A tryptophan sits at one end of a helical, phenylalanine-rich site on the target, a hemerythrin-like domain-containing protein from unclassified Spirochaetota. All structures and binding outcomes here are computed predictions, not assay results.

Target sequence: MPFVEWKDELSVGVQSIDAQHKNLLGIINELHDAMQHGKGKDALFSVFEKMSQYADEHFTYEEKILTDHNYPLLAGQKAQHEEFTRKAEEFKEGFDSGRALISVSVLDFLRDWWVSHIAQSDKKYASFLEGKDVK

Starting minibinder, three helices and 64 residues: SMSRREKLRKLSSLVRDFLDDDDDDEEKLREIIDFIRENFDPSMRKFFILAVIAIAAAKAILNQ

In silico complex, binder last:
Amino acid sequence: MPFVEWKDELSVGVQSIDAQHKNLLGIINELHDAMQHGKGKDALFSVFEKMSQYADEHFTYEEKILTDHNYPLLAGQKAQHEEFTRKAEEFKEGFDSGRALISVSVLDFLRDWWVSHIAQSDKKYASFLEGKDVK
Amino acid sequence: SMSRREKLRKLSSLVRDFLDDDDDDEEKLREIIDFIRENFDPSMRKFFILAVIAIAAAKAILNQ
């Protein structure tokens, strides 16, 4: 059973964005599998490379759409940035003081953040683009 | 200044060094996070900080 599943309710109605989101969920599942099975450093690096490719593709695409349509930054994006900062500081402190405990919390947060990101931020943003020629 | 592709390549190199060498993990992780903060916009910064922390946690499990 996968750690995170695509569900049709996660669709934002834009096929290219949905494909990118499905790819990210697959990468998160791959990281979970690597942690569960103790896969080596090469497998961890491969996962990071896939995350890097995803980020380059997704945020380049997002930048183009927002620039092309003069989309203003939303308060939800700011709130997610602030939550990232708090969580990163929390994980770093846990890492410095007691390494084993942060592993489950980090992956749960990554899963929950991406599902929330899709459901709240990207869905609102795709709704803004509805009726515009975006594929 | 560095292009996005050059920044991504440098980040990958830093992550590879972190994974390949178990010495000074805290210092190397701090270097990576500082590089992300200095070189990426807020959206990519958020994504990469979380990704790197997840990779660091996975490395710690592997080394137990």

Mutated residues belong to the binder, and the residues they touch belong to the target. Each mutant is compared with the reference, the best design so far, and its mutations are carried forward only if it ranks higher.

The first mutant combines Leu8Gln, Arg16Trp and Phe47Leu. In helix 1, Leu8 rests on Asp56 and Arg16 forms a salt bridge with Asp42; in helix 3, Phe47 nestles among Leu24, Met51, Tyr54, Ala55, Phe59 and Trp114. The mutant ranks far lower and has no reliable pose. Losing the salt bridge and underfilling that hydrophobic pocket are both plausible causes.

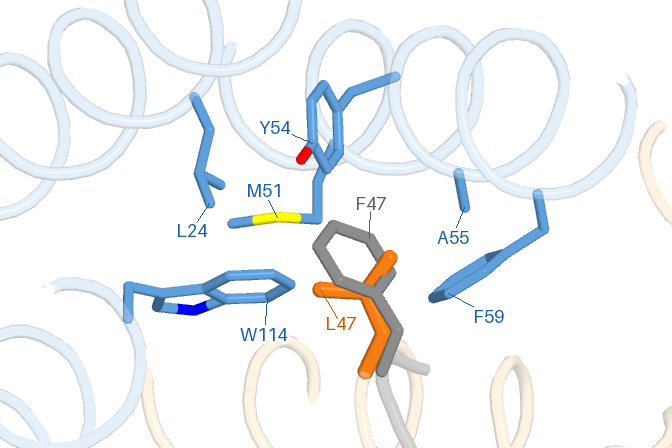
Phe47Leu, with the old side chain gray, the new one orange, and target residues including Met51, Tyr54 and Phe59 blue. Only one of the repeated predictions is pictured each time, with dashes for its possible hydrogen bonds; a bond that most other predictions lack is treated as absent in the text.

Lys46Glu, Ile53Leu and Leu62Ala all lie in helix 3. Lys46 touches His81, Phe84 and the Gln77 backbone; Ile53 meets Ala88, Phe91 and Val106; Leu62 meets Gly40 and Lys41. This is a better predicted binder and becomes the reference. Glu46 hydrogen-bonds to His81 and Trp113, Leu53 touches Ala88 and Lys92, and Ala62 touches Gly38. A carboxylate can accept hydrogen bonds from both rings, which may explain the gain, though no mutation is tested alone.

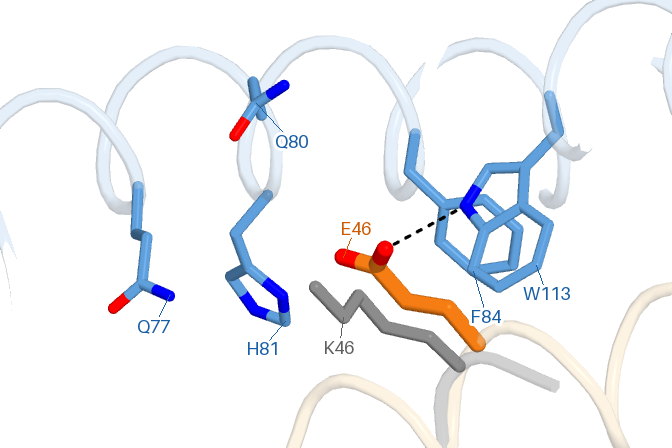
Lys46Glu with the target's His81, Phe84 and Trp113.

Next come Leu14Lys, Glu26Pro and Ser43Asp. Leu14 has no lasting target contact, Glu26 in helix 2 sits by the like-charged Asp96, and Ser43 in helix 3 touches Phe59. The ranking is essentially unchanged. Lys14 also makes no lasting contact, Pro26 grazes Asp96, and Asp43 keeps Phe59 but lies near Glu62. One repulsion may simply replace another.

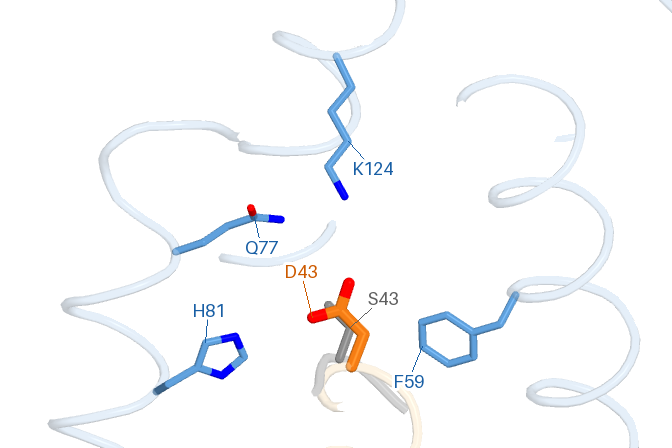
Ser43Asp with the target's Phe59, Gln77 and His81.

Leu29Phe, Leu50Ile and Ile55Gln alter three hydrophobic contacts: Leu29 with Lys92 and Phe95, Leu50 with Phe84, Phe109, Leu110 and Trp113, and Ile55 with Leu44 and Phe48. Together they are predicted to destabilize the complex greatly, and no dependable pose emerges. Glutamine's polar amide may suit that greasy surface poorly, and the other two shapes may not fit.

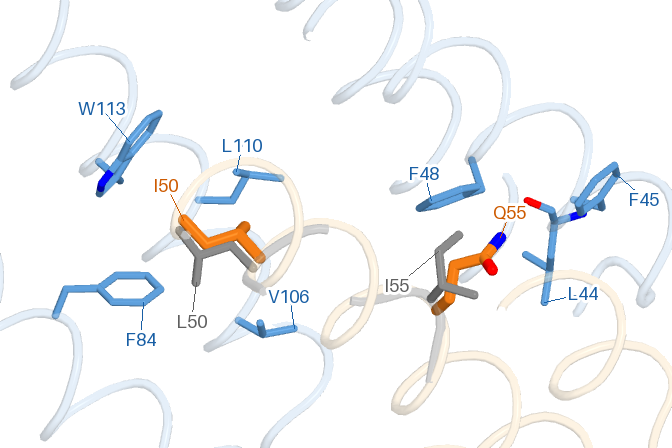
Leu50Ile and Ile55Gln laid onto the reference pose, with the target's Leu44, Phe48, Phe84 and Trp113.

Ser43Ile, Glu46Trp and Phe47Ile replace the serine on Phe59, the glutamate bonded to His81 and Trp113, and the ring in the pocket. The result is a much poorer predicted binder. Ile43 touches His81, Trp46 lies on Phe84 and Ala88 without the hydrogen bonds, and Ile47 retains only Met51. The extra bulk at 46 seemingly cannot make up for these losses.

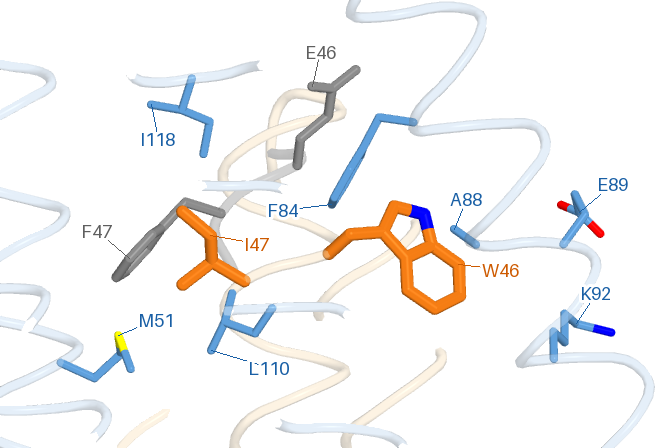
Glu46Trp and Phe47Ile with the target's Met51, Phe84 and Ala88.

In Leu8Val, Phe18His and Ile55Val, the old residues touch Asp56, Phe95, and Leu44 and Phe48, respectively. This mutant ranks far below the reference. Val8 moves to the target's Phe48, His18 loses steady contact, and Val55 meets Met35, Gly40 and Leu44 instead. Smaller or more polar side chains probably cover the target's phenylalanines less well.

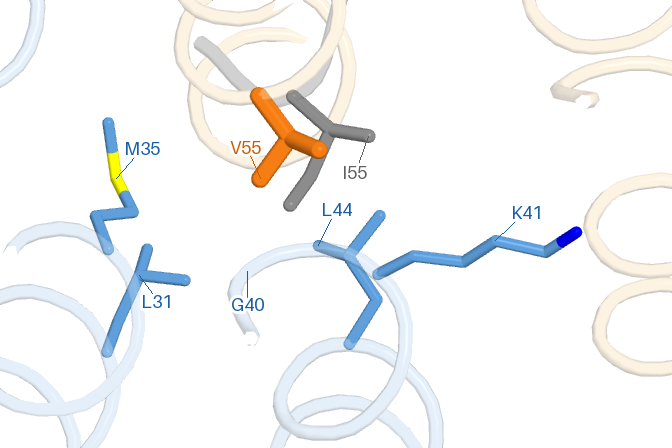
Ile55Val, with the old binder laid onto the new pose, near the target's Met35, Gly40 and Leu44.

Another mutant joins Arg30Ser and Ile33Leu in helix 2 with Ser43Asp. Arg30 lies near the like-charged Lys92, Ile33 leans on that lysine, and Ser43 touches Phe59. The set is predicted to stabilize the complex and becomes the reference. Ser30 hydrogen-bonds to Lys92, which also gains a backbone hydrogen bond with binder Glu26, while Leu33 and Asp43 keep the old partners. Replacing repulsion with hydrogen bonding is the likeliest benefit, especially as Ser43Asp appeared earlier in a neutral mutant.

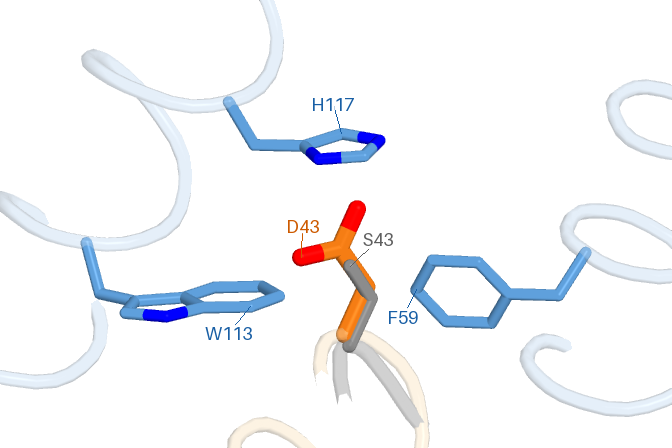
Ser43Asp with the target's Phe59, Trp113 and His117.

Arg16Trp, Leu50Phe and Ala57Val enlarge the residues that meet Asp42, the cluster around Leu110, and Ser103. The mutant ranks much lower. Trp16 lies by Gly38, Gly40, Lys41 and Leu44, Phe50 reaches Ile28 and Trp114, and Val57 meets Val106 and Leu107. The binder shifts, and its Arg4 leaves Thr60 and Glu63, suggesting that the original pose cannot hold the added bulk.

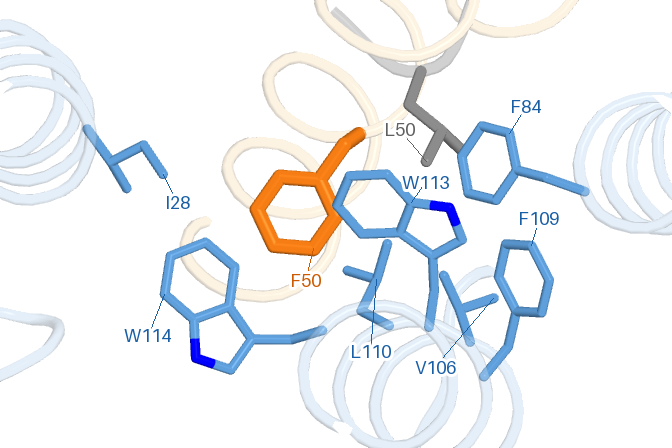
Leu50Phe with the target's Ile28, Leu110, Trp113 and Trp114.

Asp25Asn, Glu46Pro and Ala58Asp change a loop residue on Phe95, the partner of His81 and Trp113, and an alanine against Met35 and Leu44. This is a poorer predicted binder. In a shifted pose, Asn25 has no stable contact, Pro46 touches Phe84 and Thr85, and Asp58 keeps only Met35. Proline cannot make glutamate's hydrogen bonds, and a charge at 58 probably suits its nonpolar neighbors badly.

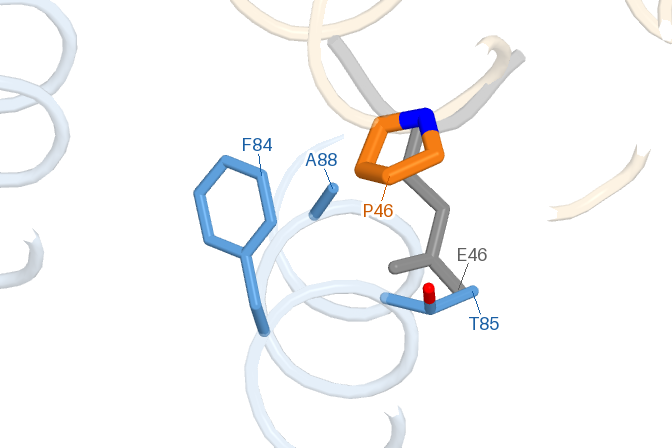
Glu46Pro, with the old binder laid onto the new pose, near the target's Phe84, Thr85 and Ala88.

Met44Leu, Leu53Val and Ala54Lys follow. Met44 touches Ala55 and Phe59, Leu53 touches Ala88, Phe91 and Lys92, and Ala54 faces Val106. The mutations are predicted to destabilize the complex severely, leaving the pose uncertain. A long, charged lysine in a tight hydrophobic spot is one suspect.

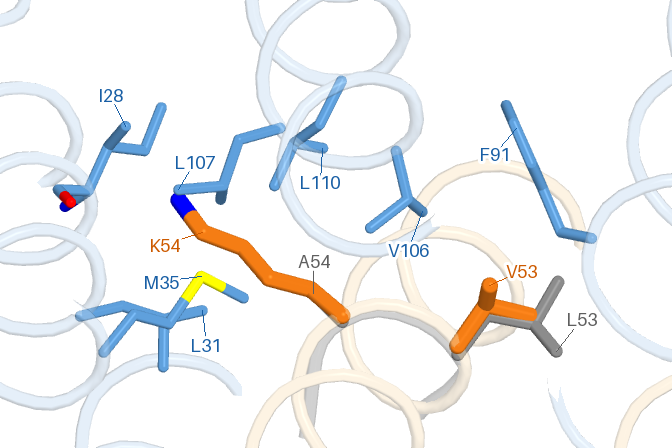
Leu53Val and Ala54Lys laid onto the reference pose, with the target's Phe91, Val106 and Leu110.

Glu26Pro returns with Phe48Leu and Ile61Glu. Glu26 still sits by Asp96, binder Phe48 touches the target's Phe48, Ser52 and Ala55, and Ile61, late in helix 3, touches Met35 and Ser103. The mutant ranks higher and becomes the reference. Pro26 keeps the backbone hydrogen bond to Lys92 without the charge, Leu48 only brushes Ala55, and Glu61 hydrogen-bonds to Ser103. Binder Arg5 also pairs with Asp56. The polar changes may outweigh the lost packing, although Glu26Pro brought no gain in its earlier combination.

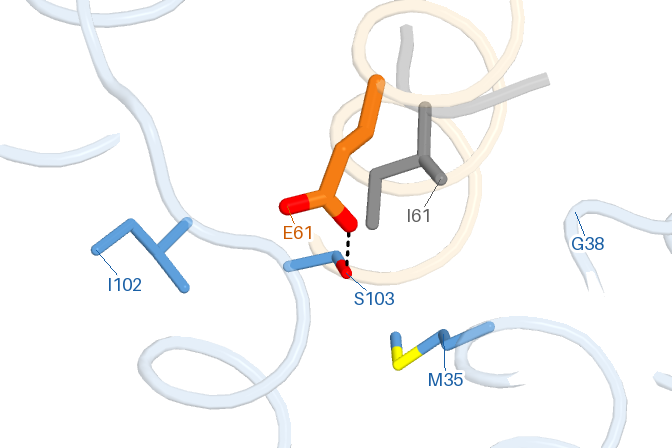
Ile61Glu with the target's Met35, Ile102 and Ser103.

Ser12Leu, Ile49Asp and Ala54Gln replace a serine hydrogen-bonded to Glu49, an isoleucine on Phe84 and the alanine facing Val106. The outcome is a far poorer predicted binder with no trustworthy pose. A lost hydrogen bond, a charge against an aromatic ring and crowding at 54 could each contribute.

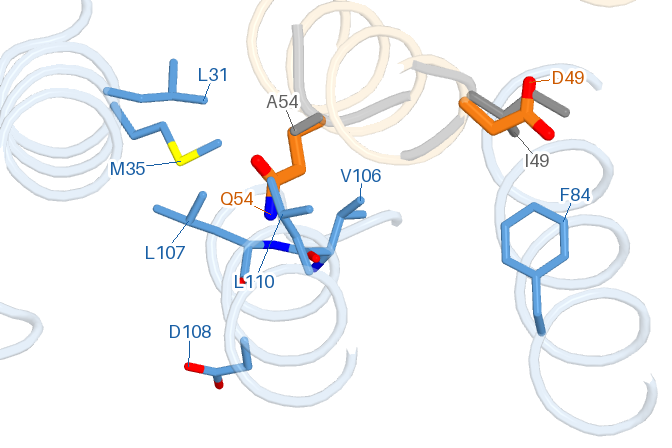
Ile49Asp and Ala54Gln laid onto the reference pose, with the target's Phe84, Val106 and Leu110.

Leu8Val, Asp20Glu and Phe47His alter the Asp56 contact, a salt bridge to Lys41 and the pocket residue. The design ranks far lower. Val8 skims Ser52, and Glu20 has a backbone hydrogen bond to Lys41 in place of the bridge. His47 touches Phe59, Trp113, Trp114 and His117 but loses Leu24, Met51 and Tyr54. As with leucine and isoleucine, a smaller side chain may fill the pocket poorly, and histidine is also polar.

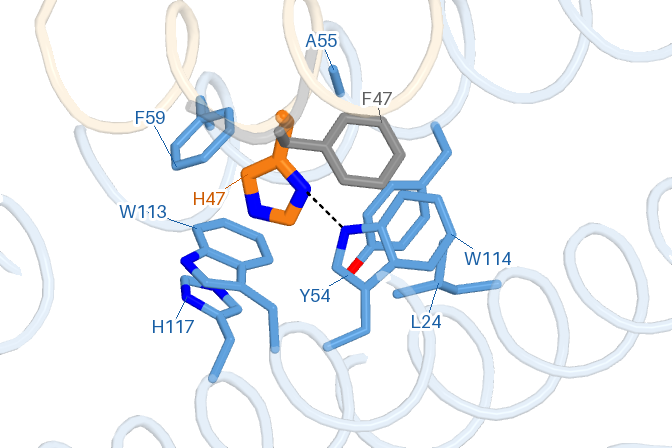
Phe47His with the target's Tyr54, Phe59, Trp113 and His117.

Arg16Gln, Ala54Leu and Ala57Glu replace the partner of Asp42, the alanine on Val106, and the alanine on Leu101 and Ser103. They are predicted to destabilize the complex strongly. The binder shifts: Gln16 hydrogen-bonds to the Lys41 backbone, Leu54 meets Ile28 and Arg111, and Glu57 pairs with Arg111 but lies near Asp108. Even a hydrophobic replacement at 54 accompanies a loss, which points to size as the problem.

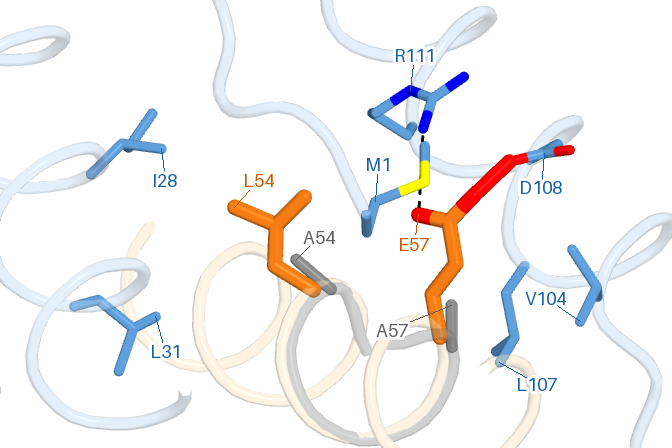
Ala57Glu and Ala54Leu, with the old binder laid onto the new pose, near the target's Ile28, Asp108 and Arg111.

With Ser12Met, Ile55Tyr and Ala62Tyr, the old residues bond to Glu49, pack against Leu31, Leu44 and Phe48, and graze Gly38 and Lys39, respectively. This is a much poorer predicted binder. Met12 touches Phe45, Phe48 and Glu49 without the hydrogen bond, Tyr55 keeps only Leu44, and Tyr62 hardly reaches Gly38. Tyrosine, like valine and glutamine, may be a poor match for the space isoleucine fills.

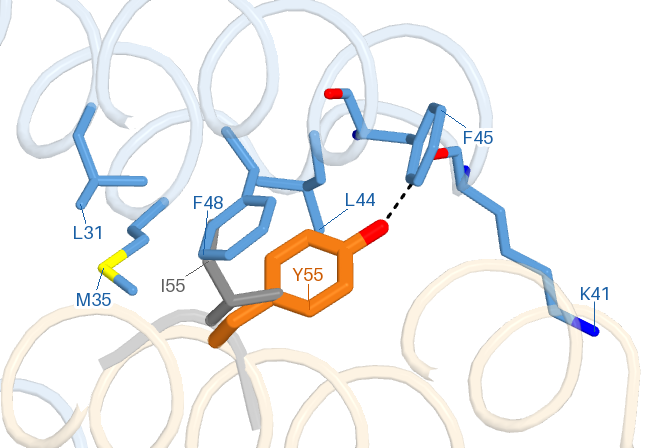
Ile55Tyr with the target's Leu31, Leu44 and Phe48.

Asp43Ser and Glu46Lys restore starting residues, alongside Ala62Ile. Asp43 touches Phe59 and His117, Glu46 bonds to His81 and Trp113, and Ala62 skims the Gly38 loop. The mutant ranks lower. Ser43 loses His117, Lys46 lies against the rings without hydrogen bonds, and Ile62 packs more broadly against the loop and Leu44. The drop again suggests that the glutamate's bonds matter.

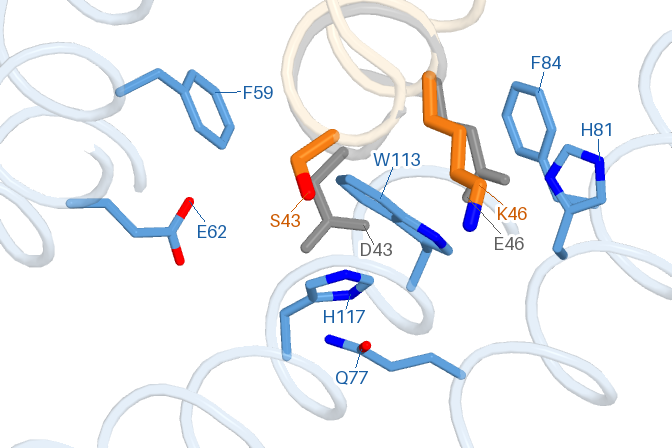
Glu46Lys and Asp43Ser with the target's Phe59, His81, Trp113 and His117.

The best design carries Glu26Pro, Arg30Ser, Ile33Leu, Ser43Asp, Lys46Glu, Phe48Leu, Ile53Leu, Ile61Glu and Leu62Ala. It is a far better predicted binder than the start, with a confidently modelled interface.

Final sequence: SMSRREKLRKLSSLVRDFLDDDDDDPEKLSEILDFIRENFDPDMREFLILAVLAIAAAKAEANQ

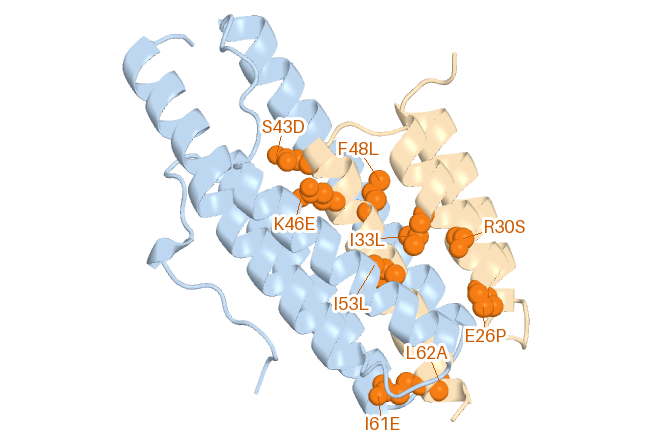
The final complex, with the target pale blue, the binder pale orange and side chains that differ from the start as orange spheres.

Because mutations came in groups, the preferences of single positions are inferences. The predictions favor a closely fitted hydrophobic face on binder helix 3: phenylalanine at 47 in the pocket by Tyr54 and Phe59, leucine at 50 against Leu110 and Trp113, isoleucine at 55 on Leu44 and Phe48, and small alanines at 54, 57 and 58.

Around that core they favor complementary polar groups: glutamate at 46 for His81 and Trp113, arginine at 16 for Asp42, serines at 12 and 30 for Glu49 and Lys92, and glutamate at 61 for Ser103. They disfavor positive charge beside Lys92, a smaller residue at 47, bulk or charge at the three alanines, and trading the hydrogen bonds at 12 and 46 for more packing.